# Side-chain substitutions in a nanobody designed against an amidase

Target, an N-acetylmuramoyl-L-alanine amidase from Hyphomicrobiales (possibly a single domain): MSTRASSRCSRIRPSLNIAPTRRSAKLSSRSSPAPTSRTRTIRPINELIWHCTATPEGREISVKEIDAWHRARGWSGIGYHKVVHLDGTVSDGRPEAQIGAHVAGRNSGTIGYVYVGGLAKDAKTPKDTRTEAQKATMMALTRAAIAKYGLKRVSGHNQYASKACPSFDVRKDPLGRLV

Starting binder, a 126-residue nanobody (VHH): QVQLQESGGGLVQAGGSLRLSCAASERLSKNMTMGWFRQGPGKEREFAAAILWSGGFTYYADSVKGRFTISRDNDKNTVYLQMNSLKPDDTAVYYCAAGRIFYFYQLLTSDGYKYWGQGTQVTVSS

The site centered on a helical stretch of the target presenting K64, E65, A68, W69, A72 and R73, beside a loop carrying T55, P56 and R59. The binder met it with N31 of CDR1, with L52, F57 and Y59 of CDR2, and with I101, F102, Y103, F104 and L107 of CDR3. Residues are numbered sequentially along each chain, rather than by an antibody scheme. All structures and binding outcomes described here were computed, not measured.

## Design 1: F57Y

Binder F57 lay against target K64, E65 and A68. Replacing it with tyrosine likely left complex formation unaffected. The pose shifted, but Y57 kept the same partners and hydrogen-bonded to the E65 backbone. The added hydroxyl brought no evident advantage, and the starting design was retained.

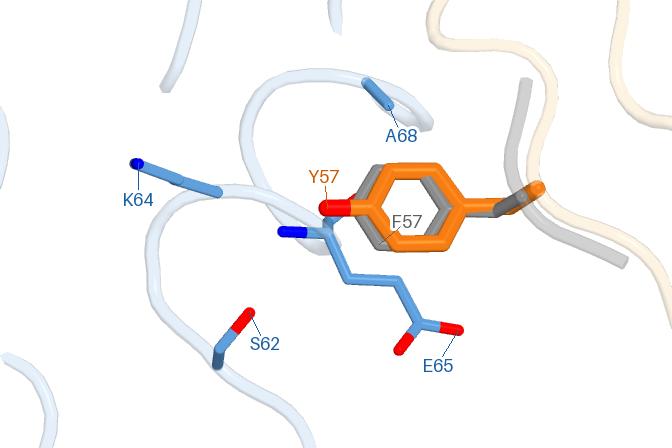
F57Y beside target K64, E65 and A68, with the old side chain in gray, the new one in orange and target residues in blue. Throughout, dashed lines are the polar contacts of just the one model drawn; the discussion ignores those that don't recur across predictions.

## Design 2: N31G, F57L, Y103R

Binder N31 touched target A72, F57 touched K64, E65 and A68, and Y103 rested on R73. Following the three substitutions, the predicted complex was far less stable, and no reliable pose emerged. Lost packing or repulsion between binder R103 and target R73 could have contributed, but these effects were not separated.

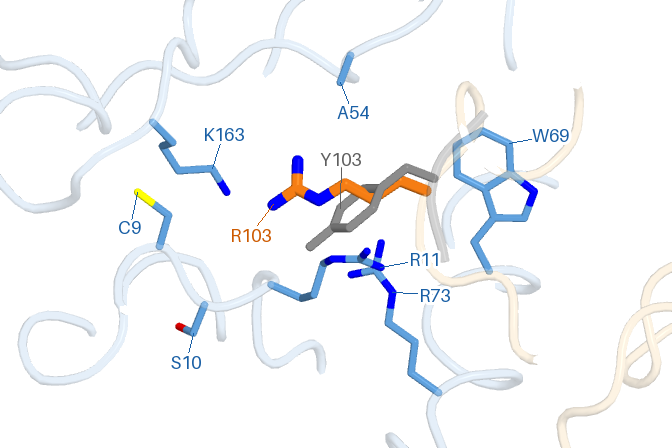
Y103R with target residues including R11, W69 and R73.

## Design 3: Y59W

Binder Y59 packed against target R59, E65 and W69 and hydrogen-bonded to the latter two. Tryptophan here was a probable severe impairment. The variant could not be placed with confidence. The bulkier indole, which lacks a hydroxyl, presumably could not reproduce the tyrosine's bonding geometry.

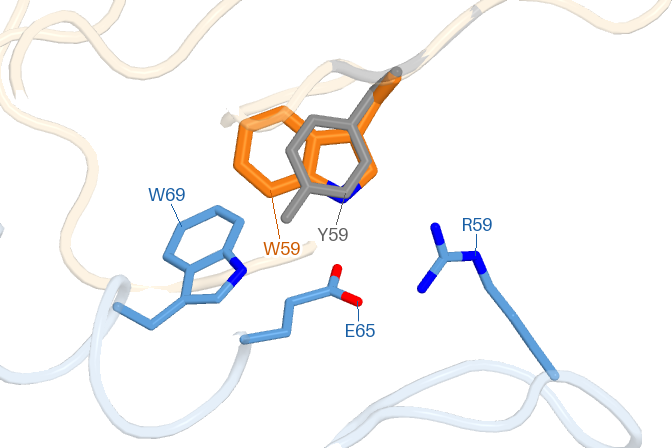
Y59W, laid onto the earlier design's pose, with target R59, E65 and W69.

## Design 4: S54N, Y59V, L107I

Binder S54 grazed target A68 and R71, Y59 bonded to E65 and W69, and L107 packed on W69. Given these substitutions, the variant was expected to fall far short of the best design so far. In an altered pose, N54 only brushed target A68 and A72, V59 scarcely reached R59, and I107 made no lasting contact. Binder F57 also exchanged target K64 and A68 for I61. Thinner coverage of target W69 was one plausible cause.

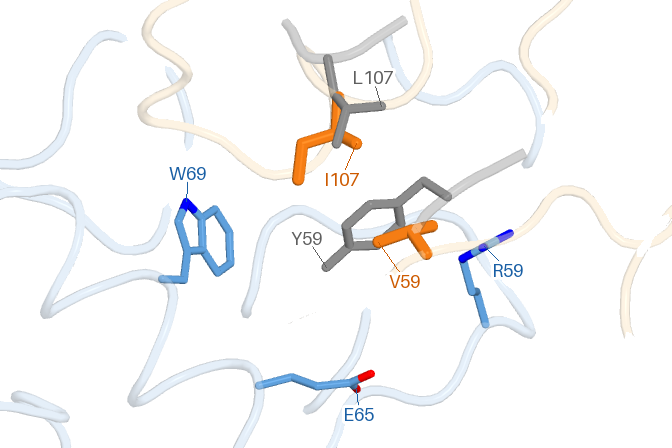
Y59V and L107I with target R59, E65 and W69.

## Design 5: S54R, Y59H, F102L

Alongside binder S54, near target A68 and R71, and Y59, bonded to E65 and W69, this design changed F102, which packed on target R73 and bonded to it through its own backbone. Owing to the combined substitutions, the modelled complex weakened greatly. Without a dependable pose, no contacts explained the loss, although removal of the tyrosine was again a candidate.

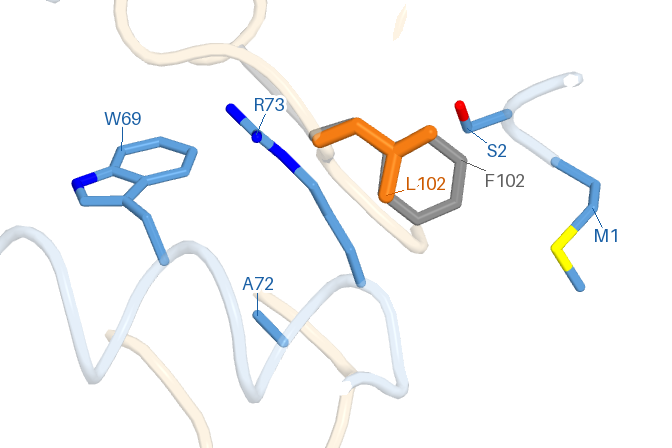
F102L, laid onto the earlier design's pose, with target residues including W69, A72 and R73.

## Design 6: N31R, R100K, Y103E

Binder N31 contacted target A72, R100 had no regular partner, and Y103 lay on R73. Against the best design so far, these substitutions were predicted to give a better binder. R31 extended across target A72, R73 and G74 and hydrogen-bonded to the R73 backbone. E103 formed a salt bridge with target R73, packed on R8 and bonded to its backbone, while K100 remained unengaged.

An acid suits these arginines, and a long hydrogen-bond donor suits the exposed backbone, though this design alone could not apportion credit. All three substitutions were carried forward.

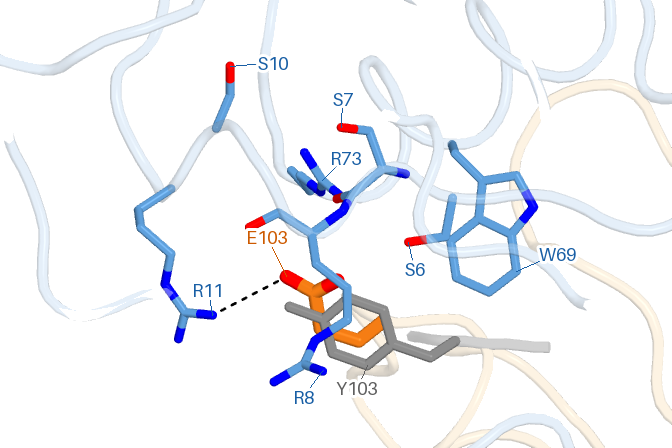
Y103E with target residues including R8, S10 and R73.

## Design 7: R31K, Y59F, I101F

Binder R31 bonded to the target R73 backbone, Y59 bonded to E65 and W69, and I101 packed on W69. Together, the substitutions likely disfavored complex formation strongly. The binder repositioned: K31 touched target A72 and G74 without the backbone bond, F59 moved to P56, and F101 stayed on W69. Binder F57 lost target K64. New contacts, including a salt bridge from binder E103 to target K163, apparently could not offset the missing hydrogen bonds.

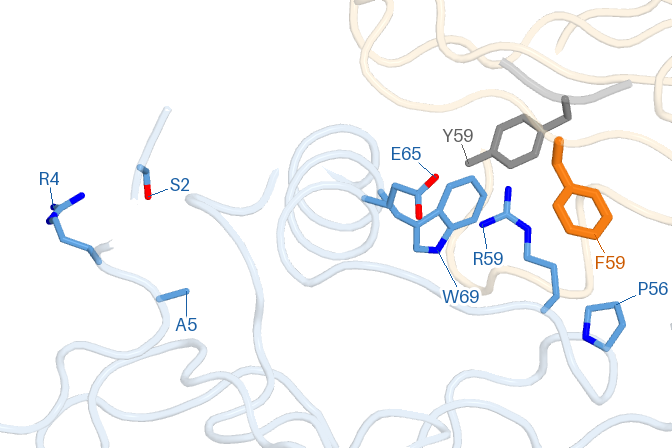
Y59F with target residues including P56, R59, E65 and W69.

## Design 8: E103Q

Binder E103 paired with target R73 and engaged R8. Following its replacement by glutamine, the predicted complex was less stable. Q103 lost both partners and only skimmed target W69. Because the two side chains are similar in size, the result pointed to the negative charge as the useful feature.

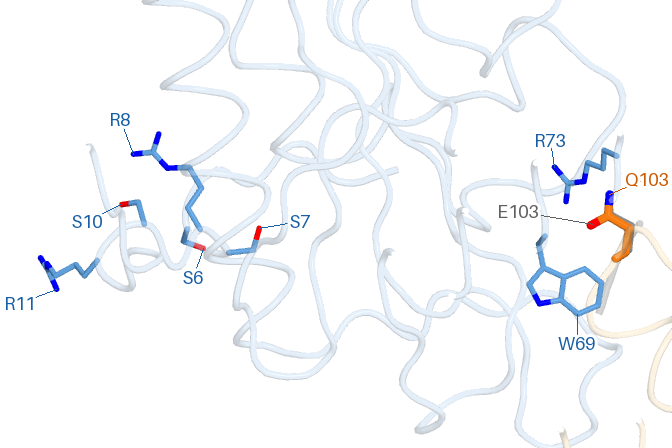
E103Q with target residues including R8, W69 and R73.

## Design 9: R31L

Binder R31 spanned target A72 to G74 and bonded to the R73 backbone. Leucine in its place was a probable major impairment. L31 packed on target R71 and A72, but its side chain cannot donate a hydrogen bond. The pose changed, separating binder F57 from target K64 and A68 and breaking the bond from binder Y59 to target E65. Arginine may therefore have helped position the whole interface.

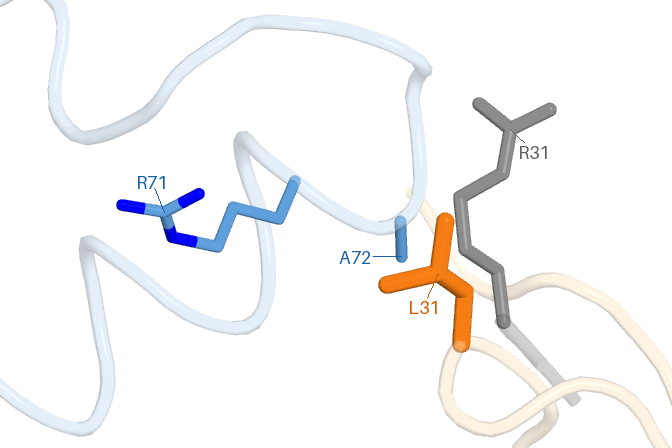
R31L, with the old binder laid onto the new pose, beside target R71 and A72.

## Design 10: Y59F

This substitution removed only the hydroxyl of binder Y59, the residue bonded to target E65 and W69. Given that change, the variant was expected to bind far more weakly than the best design so far. F59 hardly reached target E65, and binder F57 left target K64 and gained W69 as the pose moved. An aromatic ring alone appeared insufficient to anchor CDR2.

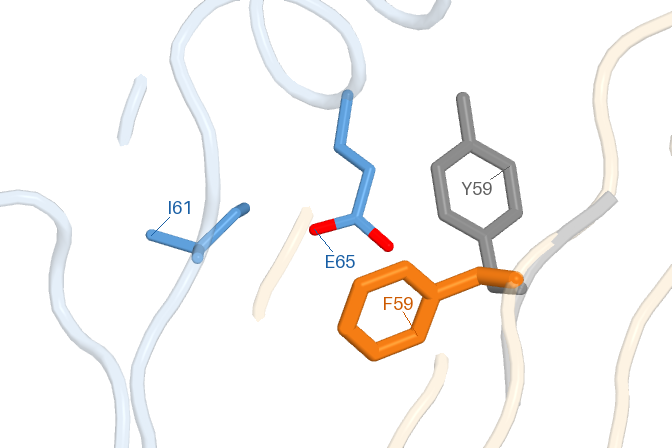
Y59F, with the old binder laid onto the new pose, beside target I61 and E65.

## Design 11: T58V, Y59W, L108A

Binder T58 had no consistent target contact, Y59 bonded to E65 and W69, and L108 grazed A123. Owing to these substitutions, the modelled complex weakened. In the rearranged pose, V58 made a backbone hydrogen bond to target R59, W59 lay on P56 and R59, and A108 was disengaged. Binder F57 lost target K64 and A68. Displacement of CDR2 from the helix probably outweighed its gains on the loop.

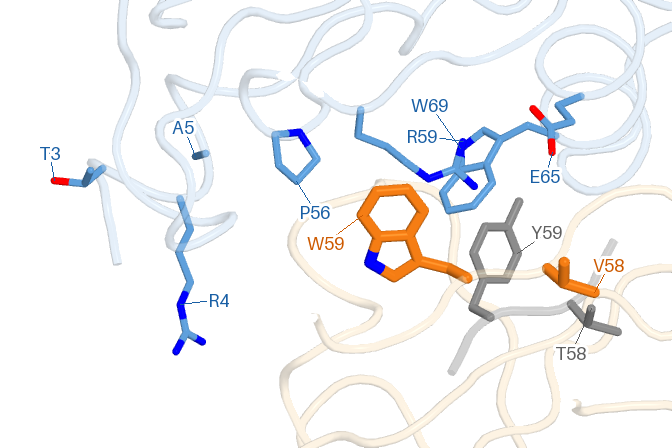
Y59W and T58V with target residues including P56, R59, E65 and W69.

## Design 12: T58D, F104Y, Y105L

Binder T58 lacked a steady partner, F104 rested on target P56, and Y105 lightly touched R8 and A123. Relative to the best design so far, the variant was predicted to be a poorer binder. D58 remained unengaged, Y104 covered target T55, P56 and R59, and L105 reached K124. These broader contacts did not explain the decline.

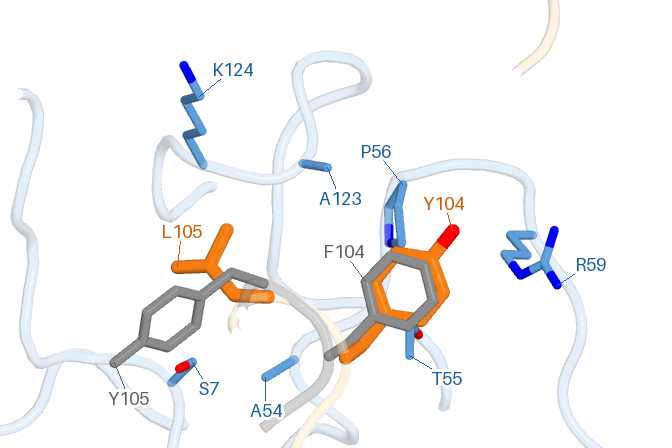
F104Y and Y105L with target residues including T55, P56, R59 and K124.

## Design 13: T58V

Binder T58, which made no sustained contact, was changed alone to the similarly shaped valine. This likely disfavored complex formation. V58 just brushed target E65, and the pose shifted so that binder Y60 and D62 engaged target R59. Meanwhile, binder F57 lost target K64 and A68, and Y59 lost its bond to E65. The threonine may have supported the arrangement of its neighbors indirectly.

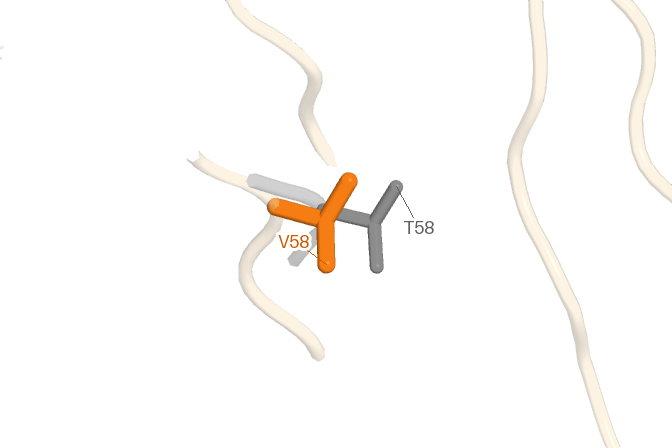
T58V, with no target residue close enough to be drawn.

## Design 14: Y59G, I101K, F102Y

Binder Y59 engaged target E65 and W69, I101 packed on W69, and F102 held R73. Following these substitutions, the predicted complex was much less stable and had no trustworthy pose. Deleting the tyrosine side chain and placing a charge at a hydrophobic contact were both plausible causes. The effect of F102Y could not be distinguished.

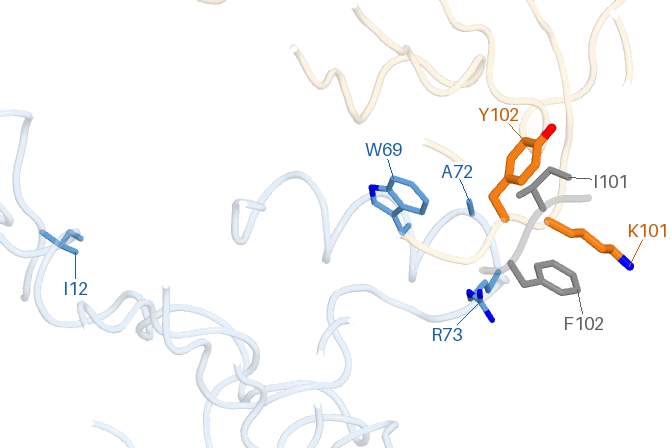
F102Y and I101K with target I12, W69, A72 and R73.

## Design 15: R31G, S54R, F104N

Binder R31 covered target A72 to G74, S54 now lay against A68 and R71, and F104 touched P56. The combination was a probable severe impairment. In a shifted pose, G31 had no stable contact, R54 sat against the like-charged target R71, and N104 touched T55 and W69. Both the missing arginine at position 31 and the new repulsion may have contributed.

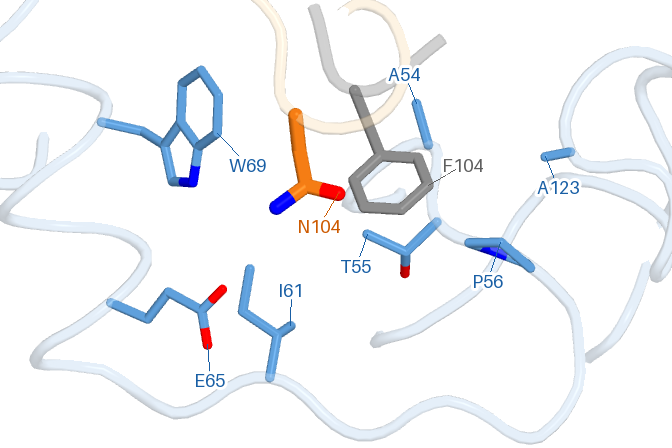
F104N with target residues including T55, P56 and W69.

## Design 16: S54I

Binder S54 contacted target A68 and R71. Given isoleucine at this position, the variant was expected to surpass the best design so far. The pose adjusted, and I54 kept both partners while adding target A72. A larger nonpolar side chain probably suited the surface formed by the alanine methyl groups and the aliphatic stem of R71. S54I was carried forward.

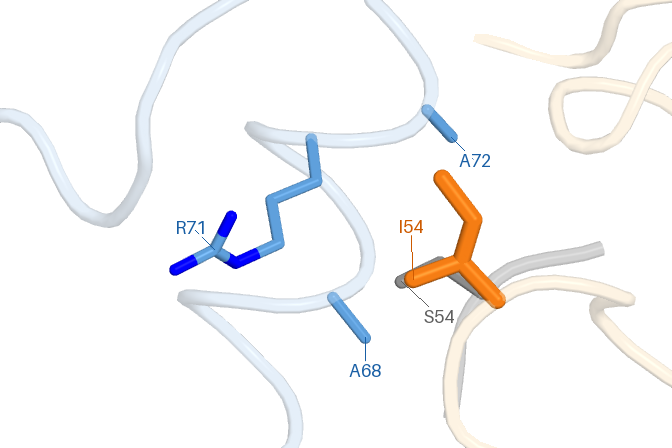
S54I with target A68, R71 and A72.

## Design 17: E103Q

With I54 in place, binder E103 still formed its salt bridge to target R73. Owing to the change to glutamine, the modelled complex weakened. Q103 made only glancing contact with target R11, W69 and R73. As in design 8, a neutral amide seemed a poor replacement for a carboxylate among these arginines.

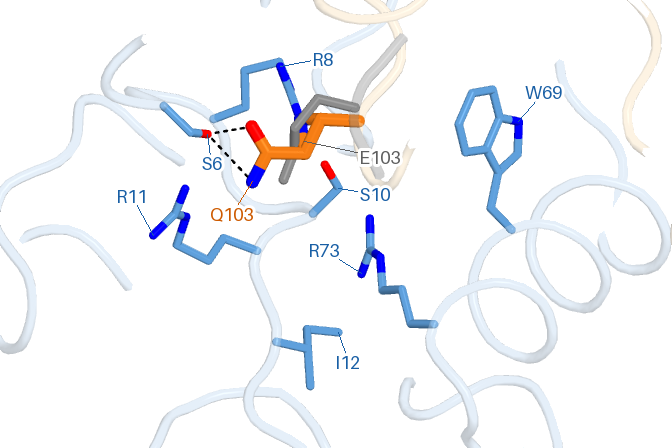
E103Q with target residues including R11, W69 and R73.

## Design 18: T33M

Binder T33 had no persistent contact with the target. Against the best design so far, T33M was predicted to yield a better binder. M33 reached target W69, joining binder L52, Y59, I101 and L107 around it. The long, flexible methionine probably filled space beside the indole that threonine could not reach. The substitution was kept.

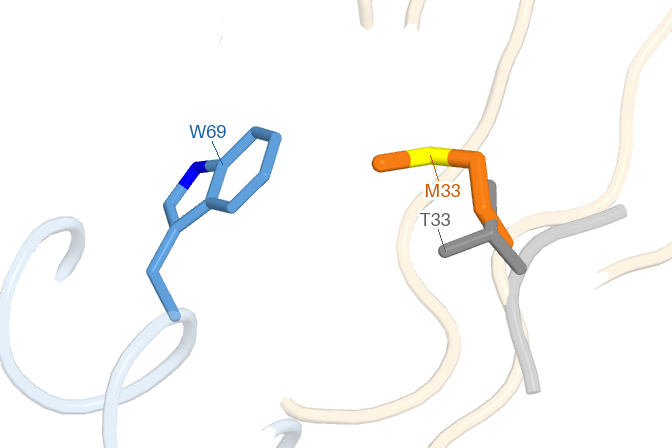
T33M with target W69.

## The resulting design

Design 18 was the best overall, carrying N31R, T33M, S54I, R100K and Y103E. It was predicted to bind far better than the starting nanobody, with a confidently modelled interface.

Final sequence: QVQLQESGGGLVQAGGSLRLSCAASERLSKRMMMGWFRQGPGKEREFAAAILWIGGFTYYADSVKGRFTISRDNDKNTVYLQMNSLKPDDTAVYYCAAGKIFEFYQLLTSDGYKYWGQGTQVTVSS

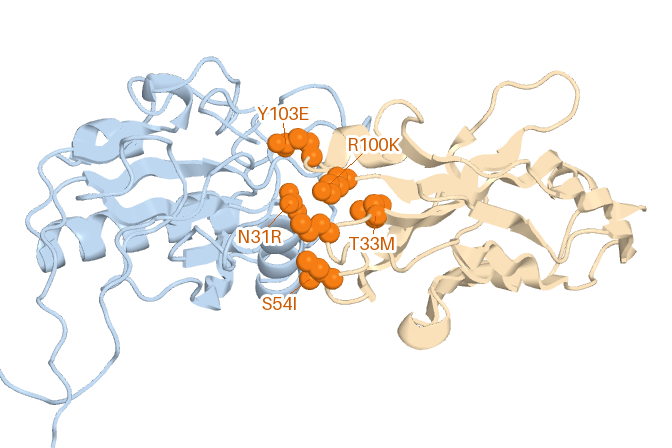
The final complex, with the target in pale blue, the binder in pale orange and side chains that differ from the start as orange spheres.

## What the target wants from a binder

The predictions favored nonpolar packing along the target helix. Binder M33, L52, I101 and L107 surrounded target W69, I54 covered A68, R71 and A72, and F57 lay on K64, E65 and A68, where tyrosine served about equally well. Binder F102 held target R73, and F104 covered the loop around P56, although neither was varied alone.

Specific polar groups were favored around this core. Position 59 called for tyrosine, bonded to target E65 and W69, and every design that replaced it was predicted to bind worse. Position 31 favored arginine, which in the final model bonded to the backbone of target A72 and R73. Position 103 favored glutamate over glutamine. In the final model it bonded to target S7 and S10 instead of bridging to R73, so its value may lie in suiting a generally basic region.

The predictions argued against removing the Y59 hydroxyl, putting leucine at position 31, neutralizing E103, or replacing T58 with valine despite its lack of direct contact. Positive charges at binder positions 54, 101 and 103 also accompanied large predicted losses, but only in combination with other substitutions. New contacts elsewhere did not compensate in designs that loosened the hold of binder F57 and Y59 on the helix.